# Substitutions in a minibinder against a DUF600 domain-containing protein

The target is a DUF600 domain-containing protein from Bacilli.

Target sequence: MTKIFEDEFMEVQSDMVSLCLEYIESKADNIYIYASNENNSLTFNVFFEIKGQIATTNEVNKILSSLNMKVDDSIERRRAILKIGVQDLQKIISICTKYNQPVPTEMKLVYNVNSNSLDAHYQYENIYSNTDKASYDIFSEWMQQIKNK

Starting binder sequence: MSSFKGLSEEQAKELAKALLELRARERARVLQDAFADVDPEFDAEGPGPEGLTLLLLDASEEVLEKLLESAEAISDDPEAVRRVREAIERIRQ

In silico complex, binder last:
């Protein structure tokens, strides 16, 4: 039973990574995914590391063009990544509920494209909703931490 | 009659930046006030710059008016409100 839960959970988590990997066409070095579920407010955000530079979905082509590369960054593709990402987070919640497991309030995924390795961190207590911050502020702080490295 | 054509991506990005300068709880109220009647499933707590930019691309002139009116009524940060006002004024021109 727990093994089946872990398989379903990891499959959805892999779908989140694949969604972002497809968007960037594997042209990033690292993919950073932030998913938040607090007080029925669900968010999904992503940023990419490309040759030491950090970019969101609408910024990646600025970096890629200097490498003589490009991805499809159309409005439709950028809307799709956020919408499908939230749908995947809804599946995580459903799976956790189905198996009577704790539901994460925060998922931080770091995928290294070259090594095909995933580092995942979960929180189960509220991060932002008891403060004057929104989920975006937590995401932005994380992105800034990565930029400063 | 207004000839409003909606926002360019650059206009939406600038307005998103201005809205993100509001305190998080104030921003959530402002977004809820402006978007709740348009989309009853709207979740005001979560959009970052990209999500908010994409949301704003579809904003009507009525939504823009509500954003400004609500920001002026709710926020106690006059610099952030001024940035919202200026961004919306540029869109209307």

All structures and effects on binding described here are computed predictions, not laboratory measurements.

Candidate 1. P49I and E50D change the binder's third helix, where P49 rests against target Y136, and E50 lies against target N58 and forms a salt bridge with R78. The pair is predicted to weaken binding greatly, so the starting design remains the incumbent, the best so far. No reliable pose emerges. Proline's rigid ring may help shape this helix, but the two effects cannot be separated.

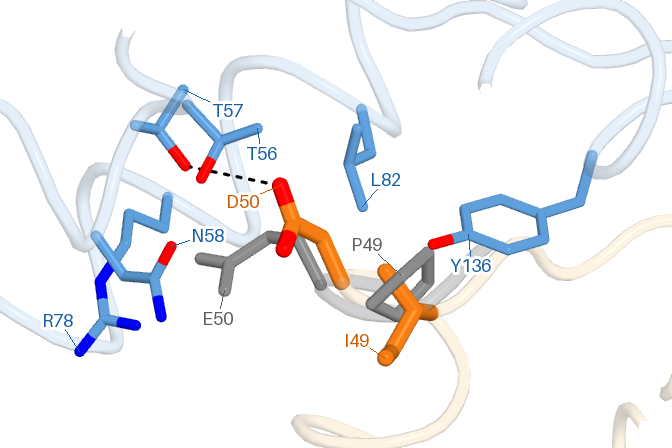
P49I and E50D near target N58, R78 and Y136, with old side chains gray, new ones orange and target residues blue. Throughout, dashed lines are the polar contacts of just the one model drawn; some don't hold up in repeat predictions, and the text doesn't count them.

Candidate 2. R25K alters a second-helix residue that grazes target S129, N130 and T131, and G48S a loop residue that grazes target Y136. Predicted binding is essentially unchanged, and the incumbent stays. K25 keeps the positive charge and remains peripheral. S48 hydrogen-bonds to target N45 and leans on Y136, so added contacts need not improve a design.

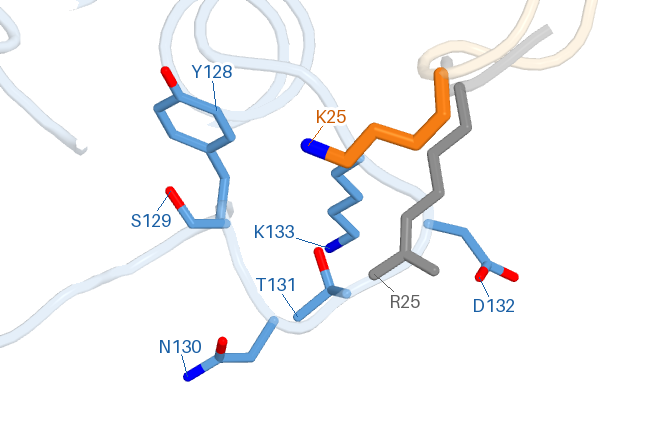
R25K beside target Y128 through K133.

Candidate 3. E50Q and D58N turn the acids paired with target R78 and R79 into amides. This is predicted to weaken binding severely, and the binder cannot be placed with confidence. Since size hardly changes, the likely cause is lost negative charge at one or both positions.

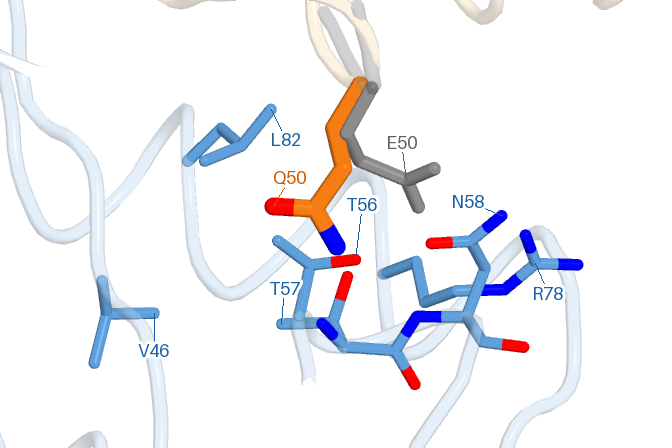
E50Q, laid onto the incumbent's pose, near target N58, R78 and L82.

Candidate 4. R25G removes the side chain skimming target S129 to T131, while P49L replaces the proline against target Y136. Binding is predicted to weaken. There is no dependable pose to inspect, though glycine may loosen the second helix and leucine lacks proline's backbone constraint.

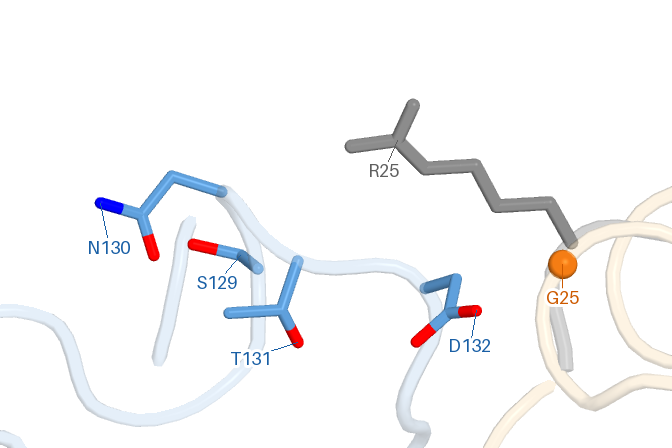
R25G beside target S129 through D132.

Candidate 5. E50S replaces the acid paired with target R78. L54M changes a third-helix leucine that nestles against target I75, R78 and R79 and hydrogen-bonds to R79 through its backbone. Together they are predicted to weaken binding sharply, leaving the pose uncertain. Serine cannot form the salt bridge, and flexible methionine may fit less snugly.

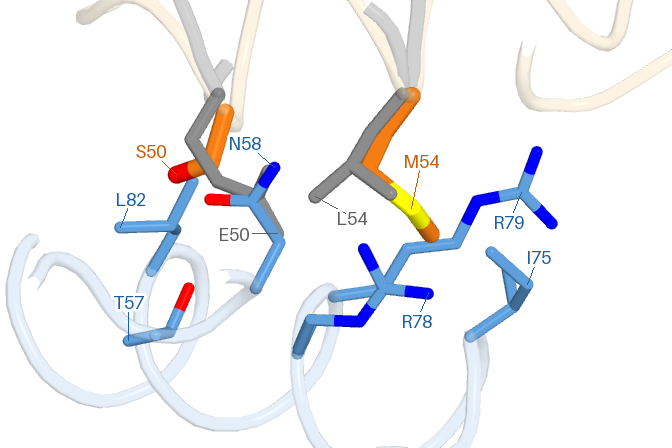
E50S and L54M, laid onto the incumbent's pose, near target N58, I75, R78 and R79.

Candidate 6. G46F replaces a loop glycine lightly touching target S41, T43, N45, S135 and Y136, and E50Y replaces the partner of target R78. The prediction is much weaker binding, with no trustworthy pose. The rings may crowd the interface, and tyrosine also gives up the negative charge.

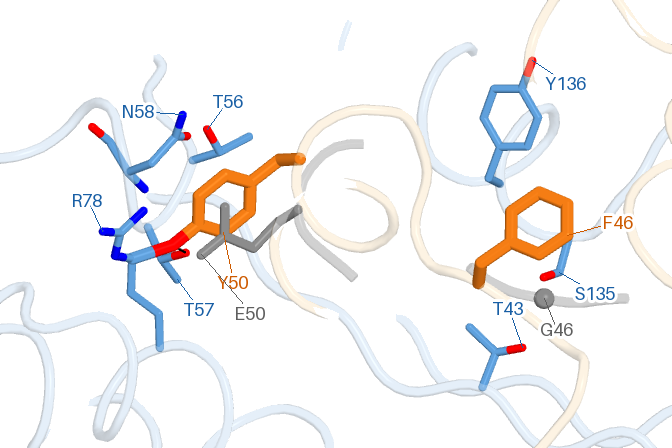
G46F and E50Y among target T43, N58, R78 and Y136.

Candidate 7. D43Q changes a loop aspartate that hydrogen-bonds to target S41 and the L42 backbone, and L54I reshapes the leucine against target I75, R78 and R79. The combination is predicted to weaken binding. Q43 keeps the bond to target L42 and reaches V86 but loses S41, which now bonds to the backbone of binder E45. I54 loses target I75 and the hydrogen bond to R79, perhaps because a side chain branching nearer the backbone fits poorly here.

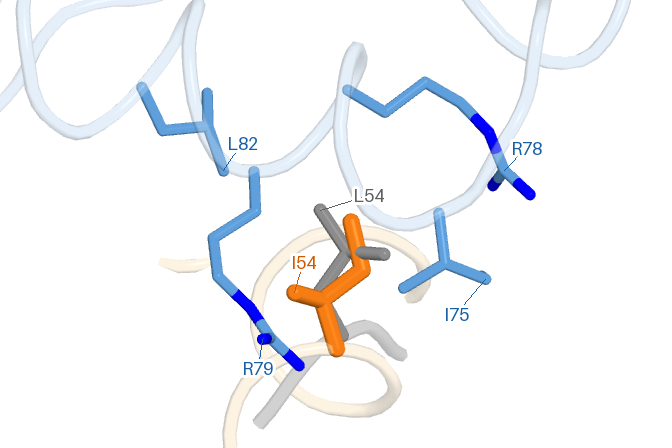
L54I facing target I75, R78, R79 and L82.

Candidate 8. D43R reverses the charge of the residue bonded to target S41 and L42, and L57F enlarges a third-helix contact with target I75. Weaker binding is predicted. F57 still meets target I75, but R43 only brushes target N40 and S41, and binder L54 loses its backbone bond to target R79. The missing hydrogen bonds plausibly explain the decline.

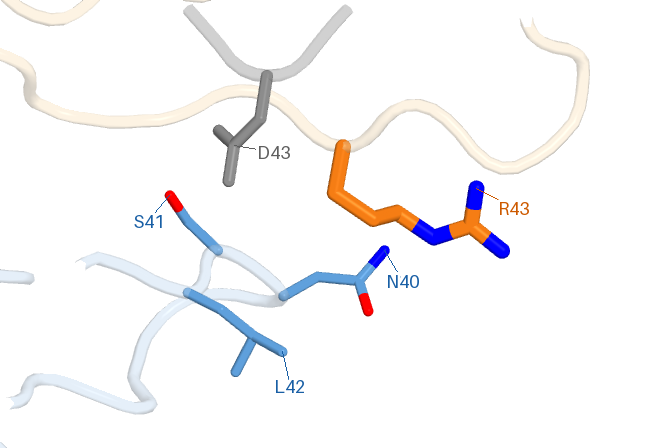
D43R near target N40, S41 and L42.

Candidate 9. E45Y alters a loop residue resting on target S41, and L54E alters the leucine lying across target I75, R78 and R79. These are predicted to weaken binding markedly, and no pose is convincing. Although the arginines are positive, position 54 probably needs a nonpolar surface against their carbon stems and the isoleucine.

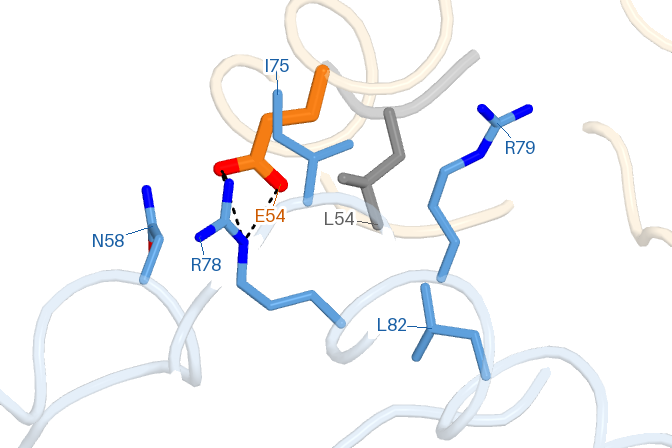
L54E among target I75, R78, R79 and L82.

Candidate 10. L20F changes a first-helix residue with no lasting target contact, while L54V shortens the side chain on target I75, R78 and R79. Predicted binding weakens steeply, and the binder's placement is unresolved. Valine may not span the patch, or phenylalanine may disturb the binder's own fold.

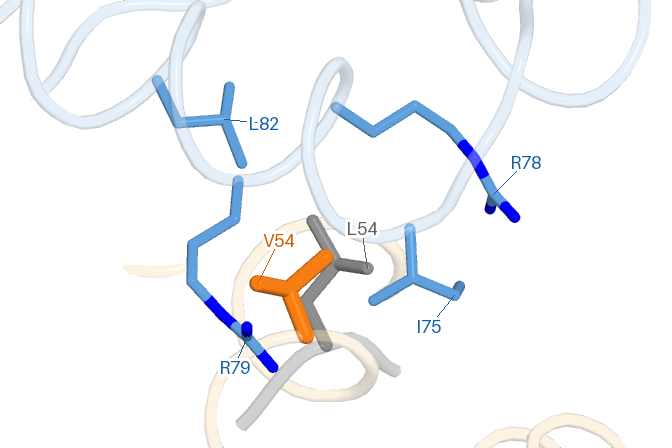
L54V opposite target I75, R78, R79 and L82.

Candidate 11. A28R changes a second-helix residue without a consistent target contact, and P47G replaces a loop proline that grazes target Y136. The pair is predicted to strengthen binding, and both substitutions pass into a new incumbent. R28 only brushes target Y128, and G47 only brushes target N45 and Y136. Elsewhere, binder F42 settles onto target L82 and K83, binder E9 meets target I75, and binder A24 leaves target K133. Glycine may let the loop adopt a better shape, although neither substitution is tested alone.

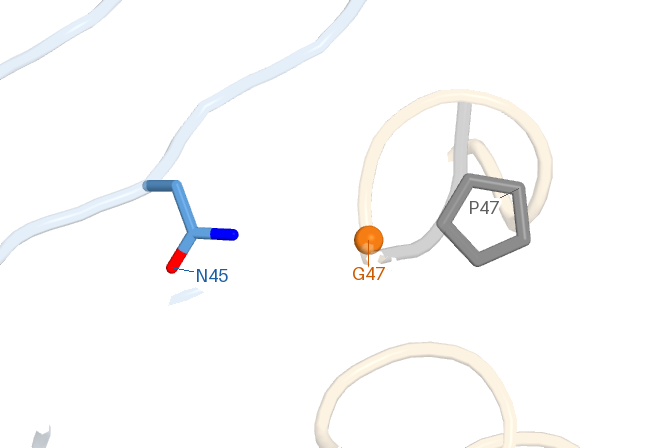
P47G beside target N45.

Candidate 12. G46S adds a hydroxyl-bearing side chain where glycine skims target T43, N45, S135 and Y136. E50D shortens the acid that touches target N58 and pairs with R78. This is predicted to strengthen binding greatly, and the candidate becomes the incumbent with both changes. S46 rests on target T43 and hydrogen-bonds to the F44 backbone, while D50 keeps the salt bridge and lies against target N58 and R78. Binder F42 gains target R79, as binder E9 loses target I75. Serine may anchor the loop while aspartate preserves the charge pairing. E50D also appears in candidate 1, so its companions evidently matter.

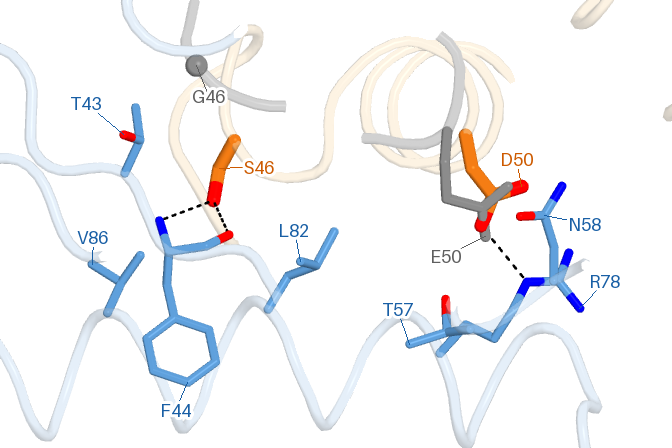
G46S and E50D near target T43, F44, N58 and R78.

Candidate 13. F42K replaces the loop's ring lying on target R79, L82 and K83, and D58G removes the acid paired with target R79. Binding is predicted to weaken drastically, with no credible pose. Lysine probably meets repulsion from this basic patch, just as glycine eliminates a salt bridge to it.

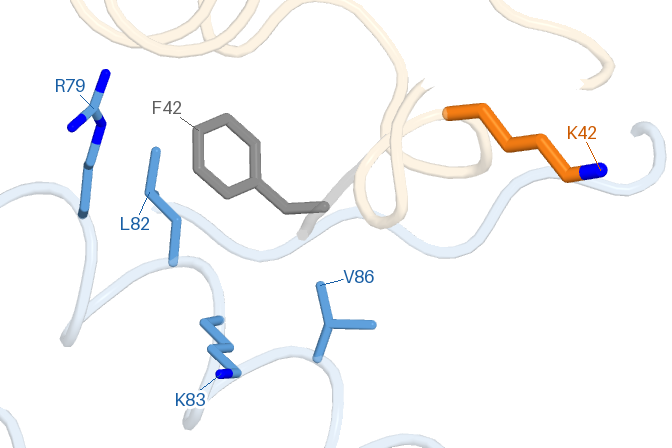
F42K, laid onto the incumbent's pose, facing target R79, L82, K83 and V86.

Candidate 14. D43M replaces the aspartate that now bonds to target S41 and touches T43. G47E replaces the glycine whose backbone now hydrogen-bonds to that of target F44. A large weakening of binding is predicted. M43 holds no stable contact, and E47 bonds to target S135 instead. Binder F42 loses target R79 and L82, and binder S46 comes off target T43, suggesting that the loop has shifted from its seat.

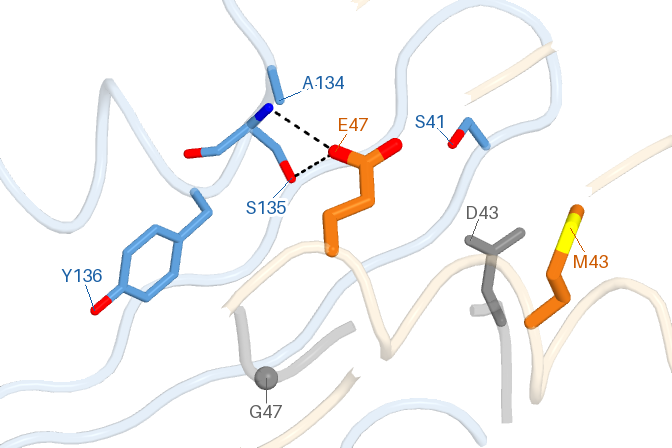
D43M and G47E near target S41, S135 and Y136, with the old binder laid onto the new pose.

Candidate 15. A24D puts an acid where the second helix touches target K133, and G47Y puts a ring on the residue bonded to the target F44 backbone. They are predicted to weaken binding substantially, and the pose is undetermined. Tyrosine may disrupt the loop, outweighing any attraction between aspartate and lysine, though D24 could itself be unfavorable.

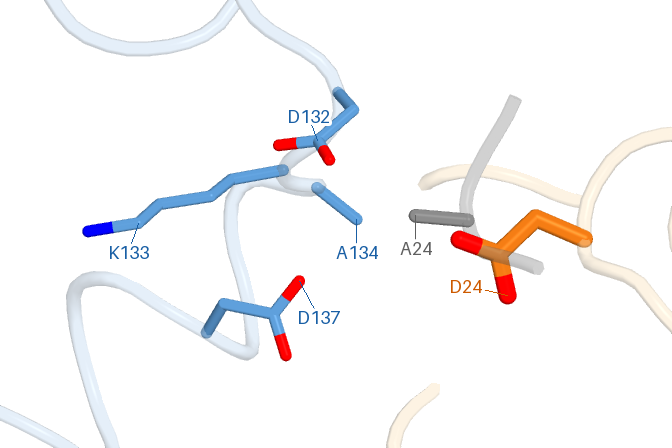
A24D beside target D132, K133, A134 and D137.

Candidate 16. A24Q lengthens the side chain against target K133, and D50E restores the original glutamate at target N58 and R78. This is predicted to weaken binding. Q24 spreads across target D132, K133 and A134. E50 retains its contact with target N58 and its salt bridge but no longer packs against R78. Aspartate may fit this incumbent better, although glutamine could share the responsibility.

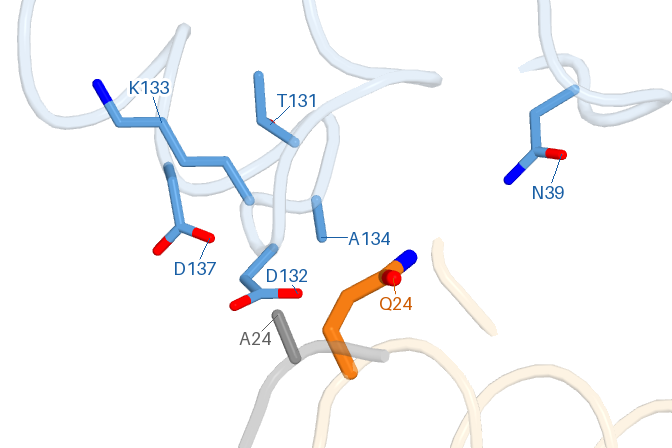
A24Q near target D132, K133 and A134.

Candidate 17. D43Y and G47S change the loop residues that hydrogen-bond to target S41 and the F44 backbone, respectively. Binding is predicted to weaken greatly. Y43 merely grazes target L42, and S47 makes only glancing contact with target F44, N45, L82 and Y136. Binder R25 gains packing against target N130, but binder F42 loses target R79 and binder S46 loses its bond to target F44. The loop's fit seems to depend on aspartate, glycine or both.

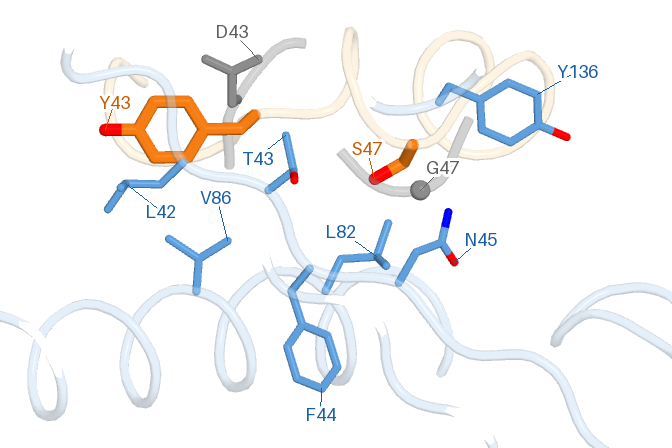
D43Y and G47S among target L42, F44, N45, L82 and Y136.

The best design overall is candidate 12, which carries A28R, G46S, P47G and E50D and is predicted to bind far more strongly than the start.

Final binder sequence: MSSFKGLSEEQAKELAKALLELRARERRRVLQDAFADVDPEFDAESGGPDGLTLLLLDASEEVLEKLLESAEAISDDPEAVRRVREAIERIRQ

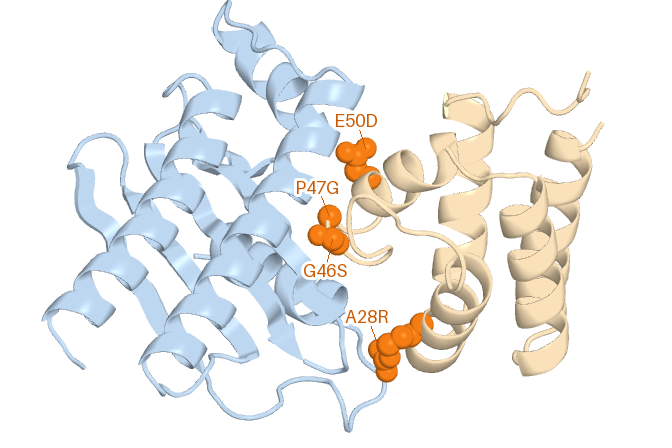
The whole final complex, with the target pale blue, the binder pale orange and side chains that differ from the start as orange spheres.

Against the target's basic helix, the predictions favor acids alongside nonpolar side chains. Binder D50 and D58 pair with target R78 and R79, binder L54 and L57 cover target I75, and the ring of binder F42 lies on target R79, L82 and K83.

Along the target's strand, they favor small loop residues that make hydrogen bonds: binder D43 to target S41, and binder S46 and G47 to the target F44 backbone. Binder P49 on target Y136, binder A24 on target K133, and binder R25 bonded to the target T131 backbone and paired with D132 complete the modelled interface.

The predictions disfavor candidates that neutralize binder positions 50 or 58, replace L54 or P49, put a positive charge at 42, give up D43, or add bulk at 24 or 47 or a ring at 46. Because substitutions come in pairs throughout, each single-position preference remains an inference.